Interviewer: The target is the broad specificity phosphatase PhoE from Clostridium: MSNITTVLLIRHADIDIPDGVVDENSISLNSSGEKRAQDLVNIVEKAPISAVYTSNIHRSIQTAQPIFDRLHSSIEHKKIDSPEKIAEDILSNYKGQNVLVIHHSNTVPEIIQILSNKIVEISGFDDFYIVNIYTSDNNENKYTNVVHLKYGD

The starting design is a 66-residue minibinder: NNLSKKEIKMEEVVMEVLRYKKSKGIKSMDVLFHVLERLAKKNGLSKEDFRKMQKRFAELVKELEN

Predicted complex (target, then binder):
């Protein structure tokens, strides 16, 4: 079993904000967002990833869908809204593995802070964070590393 | 010599998004951050300005909830 857990984290892909009153939970990806979600598959296909975490919000789930459509692997889909519960679930169930988190501009930084004690920001739809978590065999020592990349066009 | 013209514009945009939040009943900070980004761009503000505005907006929302 690897002592390194790798967490890939992004915000859901691109949306537009309508002028009128809308159900904010039902906002779909725009055409740029659909393309970004397709591009995401190429980026993560060789990781490999064992699970994708989304919120219960449509745009988060929609961003994950091309992974499940195109990879046809035994990747688990976990819908969890709470940053604390996501962090707990990752460390309990995917130690030594790679996972992908597709969440929101406010919650991705919260998840990263919980996992790493580091403060980061999401300022767009193209931020791609990697958190590597080393835990010693007896779980007494923990070290984290946070990498900030950009992806897509 | 207190607040620059840019700092005043930044605060005006932050307050505009806060009023938008209240008038539309939007609860998602994720959606509100996107509105803030769009208005920052419309007003010629930089990405660094936006990061400061994002922090300021989040602080104001937290204060109003308490």
């Amino acid at each position: 079993m690897s002592n390194i857990t790798t967490v890939l984290l992004i915000r859901h892909a691109d949306i537009d904000i309508p002028d009128g009153v809308v159900d904010e939970n039902s906002i779909s990806l725009n055409s740029s967002g659909e393309k970004r979600a397709q591009d995401l598959v190429n980026i993560v296909e060789k990781a490999p990833i064992s699970a994708v975490y989304t919120s219960n919000i449509h745009r988060s789930i929609q961003t994950a869908q091309p992974i499940f459509d195109r990879l046809h692997s035994s990747i688990e889909h976990k819908k969890i809204d709470s940053p604390e519960k996501i962090a707990e679930d990752i460390l309990s169930n995917y130690k030594g593995q790679n996972v992908l988190v597709i969440h929101h501009s406010n919650t991705v930084p919260e998840i990263i802070q919980i996992l790493s004690n580091k403060i980061v920001e999401i300022s767009g739809f193209d931020d791609f964070y990697i958190v590597n978590i080393y835990t010693s065999d007896n779980n007494e020592n923990k070290y984290t590393n946070v990498v900030h990349l950009k992806y897509g066009d | 010599n207190n607040l620059s013209k840019k700092e005043i514009k930044m605060e005006e945009v932050v307050m505009e998004v806060l009023r938008y939040k209240k008038s539309k009943g939007i609860k998602s900070m994720d959606v509100l951050f996107h509105v803030l980004e769009r208005l920052a761009k419309k007003n010629g503000l930089s990405k660094e300005d936006f990061r400061k505005m994002q922090k300021r907006f989040a602080e104001l929302v937290k204060e109003l909830e308490n």

How does it sit?

Designer: Its second helix places D30 among target R11, H12, R59, H104 and S105, with neighbors resting on target I15, I17 and N106. The preceding loop meets target E24, and the third helix lies along target E121 to S123. All structures and binding outcomes here are computed estimates, with nothing measured.

Interviewer: Each round starts from the best design so far, and only improvements carry forward. What about I26Y with F33V?

Designer: Binder I26 grazes target E24, while F33 rests against target S105 and N106. A large loss is predicted, with no reliable pose. Valine may cover too little surface, but either change could be responsible.

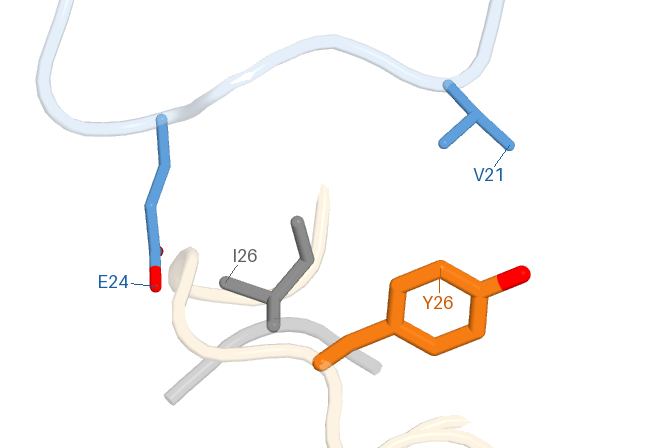
I26Y, overlaid on the earlier pose near target V21 and E24, with the old side chain gray, the new orange and target residues blue. Dashes in these pictures mark polar contacts in a single prediction; the discussion ignores those that don't recur across predictions.

Interviewer: And S28H with F50L?

Designer: The S28 backbone hydrogen-bonds to target E24, and F50 leans on target S123. The pair is predicted to be severely damaging. Placement becomes uncertain, perhaps because histidine crowds the loop.

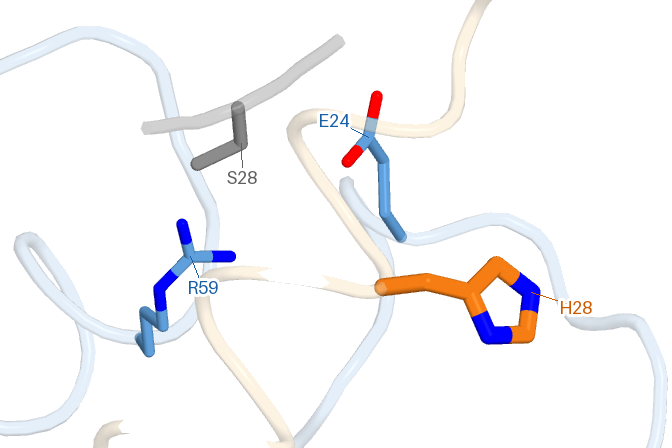
S28H, overlaid on the earlier pose beside target E24 and R59.

Interviewer: What happens with F33M and E37G?

Designer: F33 covers target S105 and N106; E37 only brushes target S123 and G124. Predicted affinity falls sharply, and no convincing complex forms. Glycine could loosen the helix, or methionine may replace the ring poorly.

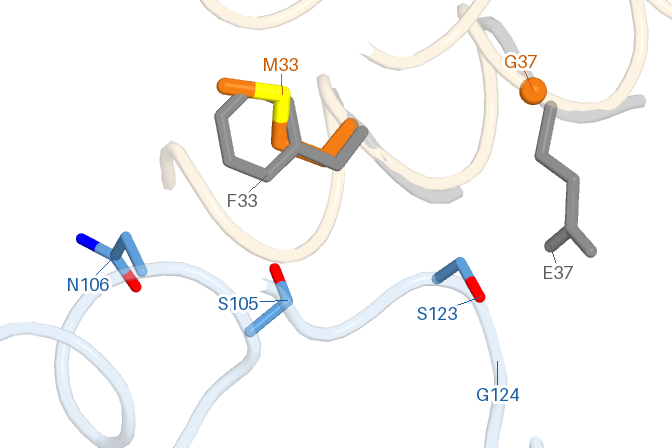
F33M and E37G with target S105, N106, S123 and G124.

Interviewer: How about V31K with F50Q?

Designer: V31 touches target I17, and F50 target S123. These changes are predicted to weaken binding greatly. The pose is unresolved, possibly because both trade hydrophobic side chains for polar ones.

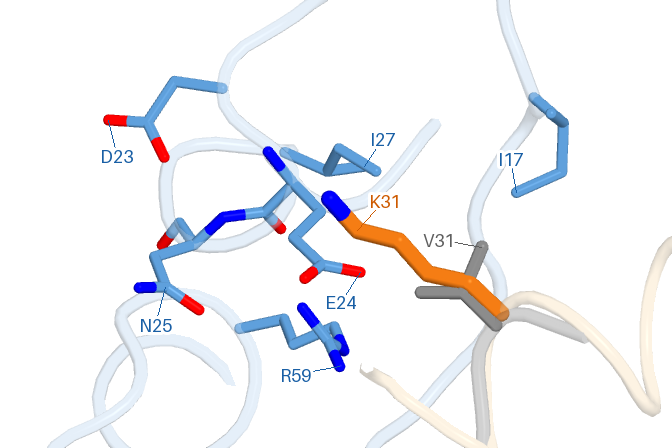
V31K, overlaid on the earlier pose near target I17, E24, I27 and R59.

Interviewer: What does D30N do alone?

Designer: D30 forms salt bridges with target R11 and R59 and hydrogen bonds with target H12, H104 and S105. The predicted loss is large, leaving no dependable pose. Asparagine is similar in size but neutral, so this basic pocket probably needs the negative charge.

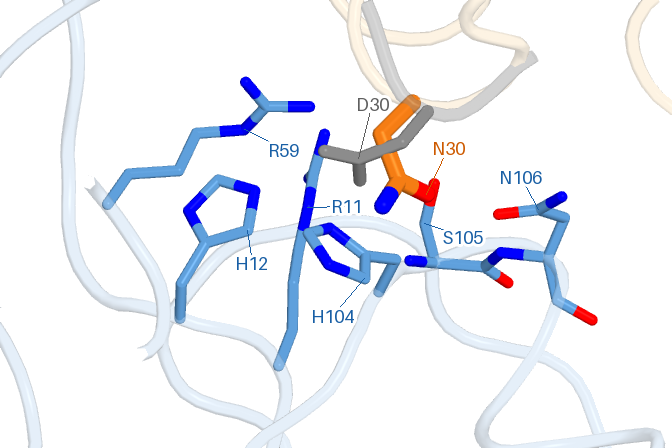
D30N, overlaid on the earlier pose among target R11, H12, R59, H104 and S105.

Interviewer: And H34Y with R51H?

Designer: H34 hydrogen-bonds to the target's I15 backbone and contacts its I15, I17 and F125. R51 makes a salt bridge with target E121. Predicted affinity falls, and the binder's position is unclear. Tyrosine may be too bulky, though its effect isn't isolated.

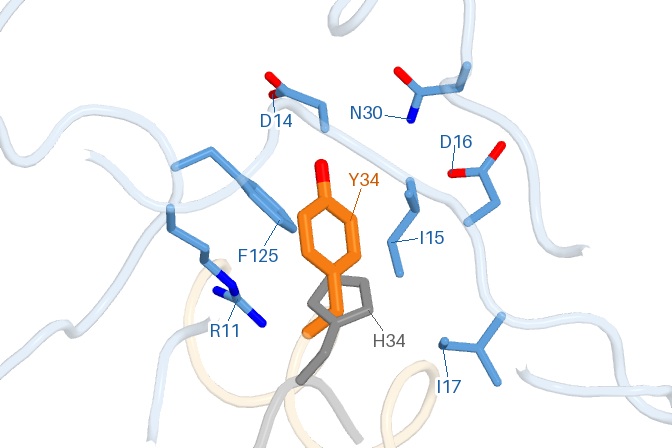
H34Y, overlaid on the earlier pose near target R11, I15, I17 and F125.

Interviewer: What about F50V with K62A?

Designer: F50 lies against target S123, while K62 has no lasting target contact. The predicted gain is large, making this the best design so far. V50 still meets S123, and A62 stays clear of the target. Binder Y20 now touches target I17 and hydrogen-bonds to the target's P18 backbone, and V31 reaches P18 too. A smaller residue at 50 may let the helices settle differently, but the changes share the credit.

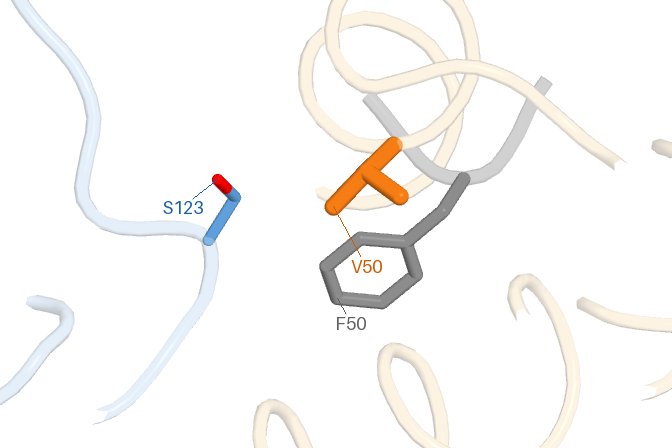
F50V beside target S123.

Interviewer: From there, F33Q with H34D?

Designer: F33 sits on target S105 and N106, and H34 on target I15, I17 and F125. Binding is predicted to weaken drastically, without a credible pose. Removing both rings may strip away too much packing.

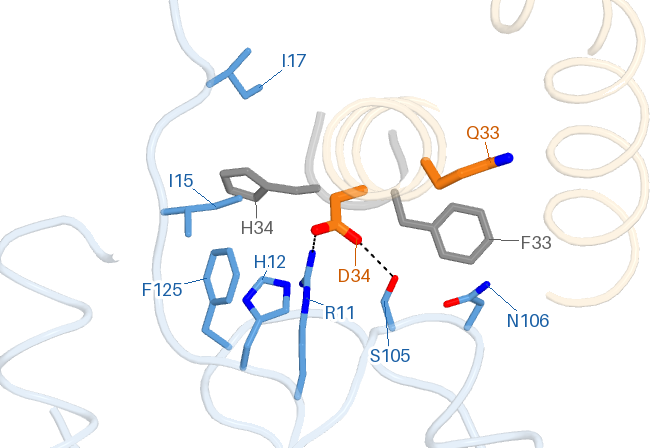
H34D and F33Q near target R11, I15, I17, S105 and N106.

Interviewer: And I26T with F33W?

Designer: I26 skims target E24, and F33 meets target S105 and N106. This is predicted to be highly damaging, and no firm placement emerges. Smaller and larger replacements for F33 have now accompanied losses, suggesting a close fit, but always alongside another change.

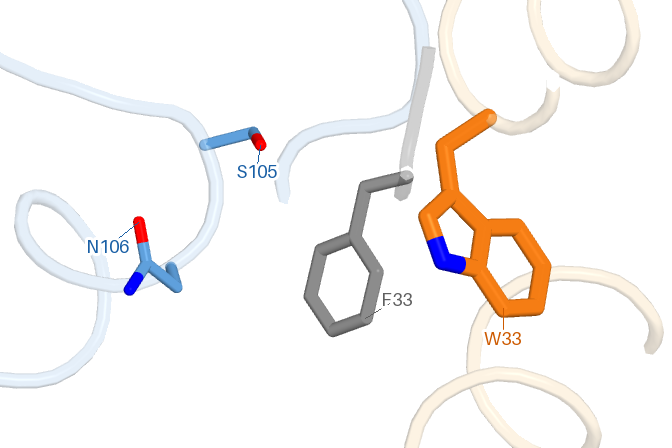
F33W, overlaid on the earlier pose by target S105 and N106.

Interviewer: What about I26V by itself?

Designer: I26 has only that glancing contact with target E24. Predicted affinity drops steeply, and the pose becomes unreliable. The contacts don't explain it. Isoleucine may support the loop's shape, so the earlier changes at 26 could account for their rounds' losses.

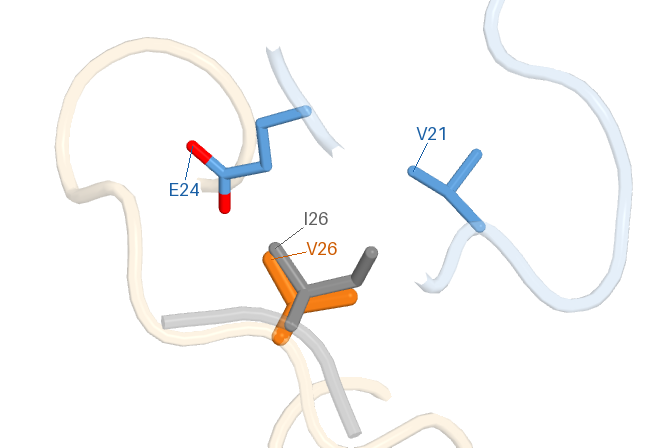
I26V near target V21 and E24.

Interviewer: And M29V?

Designer: M29 nestles against target N106. A large predicted loss follows, with no settled arrangement. Valine is shorter and less suited to helices, so it may miss N106 or disturb the turn carrying D30.

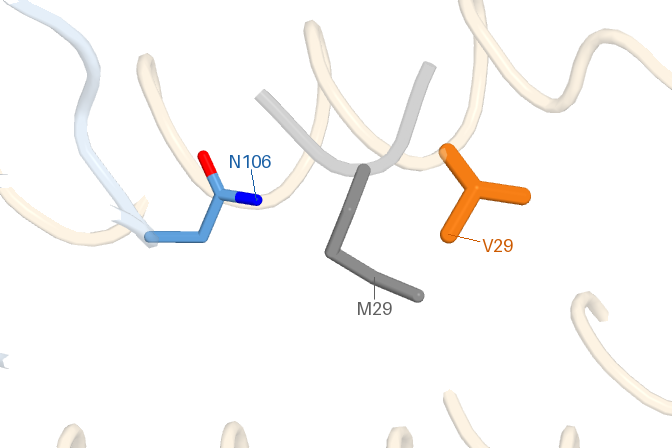
M29V, overlaid on the earlier pose beside target N106.

Interviewer: How does V31F fare?

Designer: V31 now rests on target P18. The change is predicted to weaken binding severely, and the complex is poorly defined. Phenylalanine, like lysine earlier, may need more room than this spot offers.

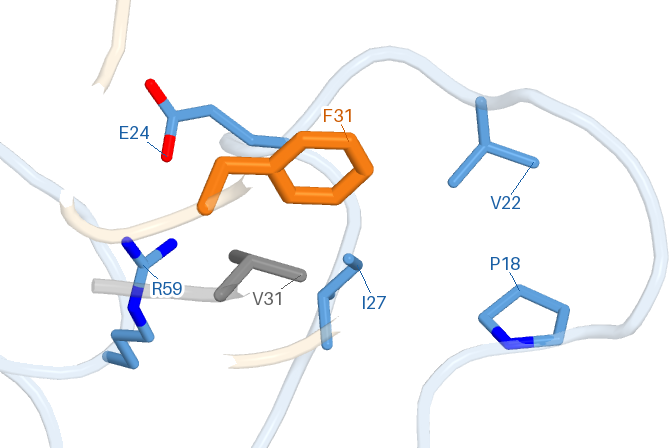
V31F near target P18, V22, E24, I27 and R59.

Interviewer: What about S28D with R51K?

Designer: S28 bonds through its backbone to target E24, and R51 lies against target E121. The predicted loss is heavy, with no trustworthy pose. Aspartate might repel E24, although lysine's part is unknown.

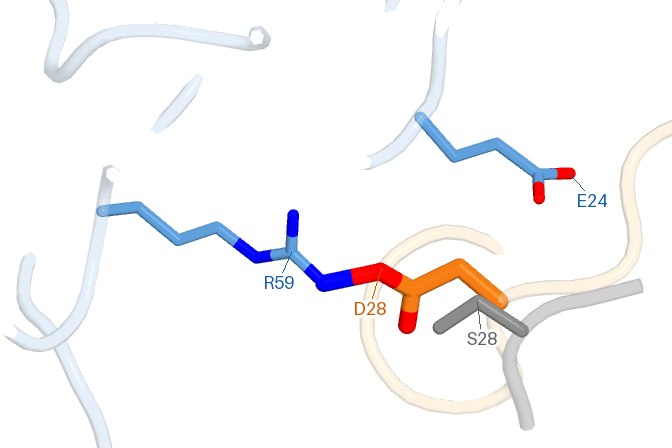
S28D beside target E24 and R59.

Interviewer: And Q54R with K55R?

Designer: Q54 hydrogen-bonds to the target's I122 backbone; K55 has no persistent target contact. The pair is predicted to be damaging. R54 keeps that bond and adds a salt bridge to target E121, but approaches the positive target R11, while R55 stays unengaged. Binder K24 and I26 gain contacts with target G20 and E24, yet M29 loses target N106, and E37 and V50 lose target S123. Charge repulsion may shift the binder.

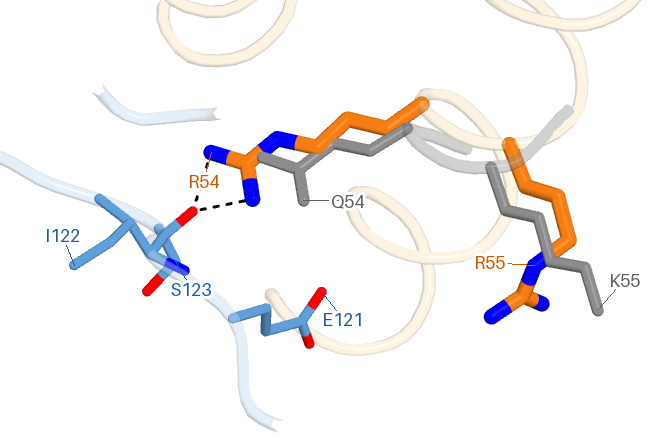
Q54R and K55R along target E121, I122 and S123.

Interviewer: What about S28K with R51Q?

Designer: S28 holds target E24 by its backbone, and R51 touches target E121. Predicted affinity plunges, and the pose is again doubtful. Positive, negative and ring-bearing replacements for S28 all accompany losses, so small size may matter, though none is isolated.

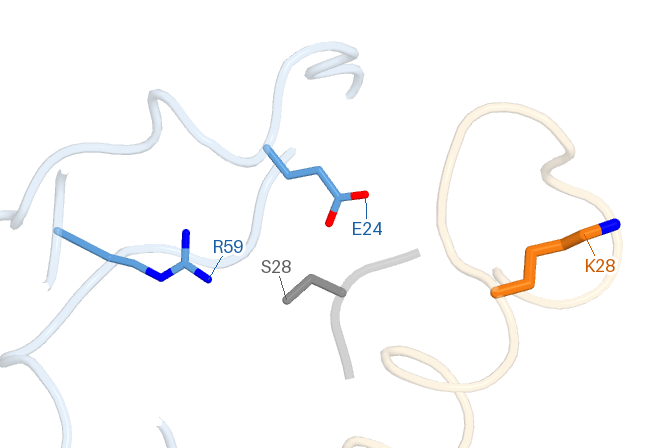
S28K, overlaid on the earlier pose near target E24 and R59.

Interviewer: And H34S with K55R?

Designer: H34 bonds to the target's I15 backbone and touches its I15, I17 and F125, while K55 makes no regular contact. This is predicted to be advantageous and becomes the best design so far. S34 hydrogen-bonds to target R11 and still touches I15, and R55 forms a salt bridge with target E121. Binder I26 gains target E24 and V31 gains target I27, while F33 loses target N106. Small, neutral serine may fit better than tyrosine or aspartate, and R55 may reach E121 more easily without R54 competing. Neither change can be credited alone.

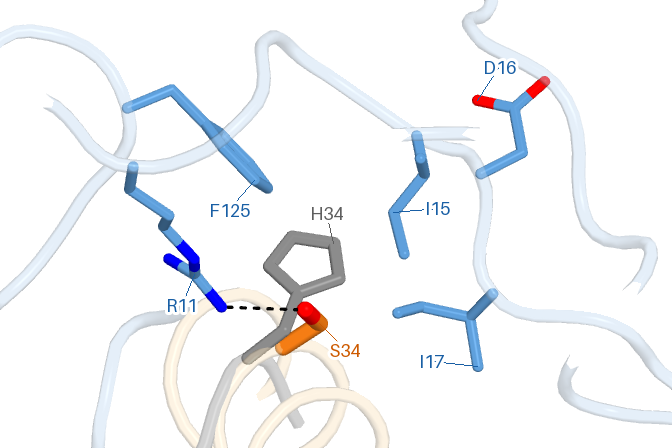
H34S near target R11, I15, D16, I17 and F125.

Interviewer: What does R51I do?

Designer: R51 lies against target E121 and forms a salt bridge with it. The change is predicted to strengthen binding, so it is kept. I51 retains the packing without the charge, which R55 plausibly makes dispensable. The earlier histidine, lysine and glutamine came with other changes and without R55, so they aren't directly comparable.

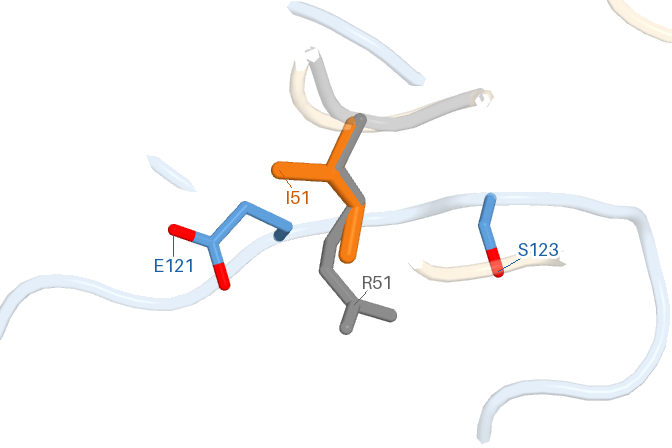
R51I beside target E121 and S123.

Interviewer: Which design is best overall?

Designer: The one carrying H34S, F50V, R51I, K55R and K62A, with a confidently modelled interface and a large predicted gain over the start: NNLSKKEIKMEEVVMEVLRYKKSKGIKSMDVLFSVLERLAKKNGLSKEDVIKMQRRFAELVAELEN

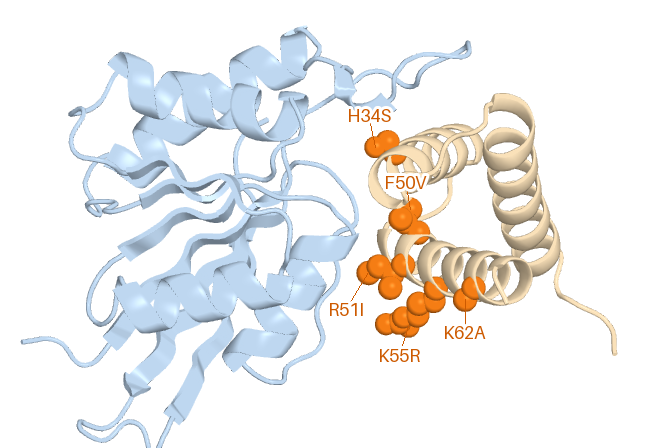
The final complex, with the target pale blue, the binder pale orange and changed side chains as orange spheres.

Interviewer: So what does this target want?

Designer: The predictions favor aspartate at binder position 30, in the pocket of target R11, H12, R59, H104 and S105. Around it they favor isoleucine at 26 by target E24, methionine at 29 on target N106, and compact valine at 31 against target P18 and I27. Less certainly, they favor keeping S28 and F33, with serine at 34 bonding to target R11.

Along target E121 to S123, they favor valine at 50, isoleucine at 51, glutamine at 54 for the backbone hydrogen bond, and arginine at 55 for the salt bridge. They disfavor neutralizing D30, shortening I26 or M29, enlarging V31, and probably placing positive charge at 54 near target R11.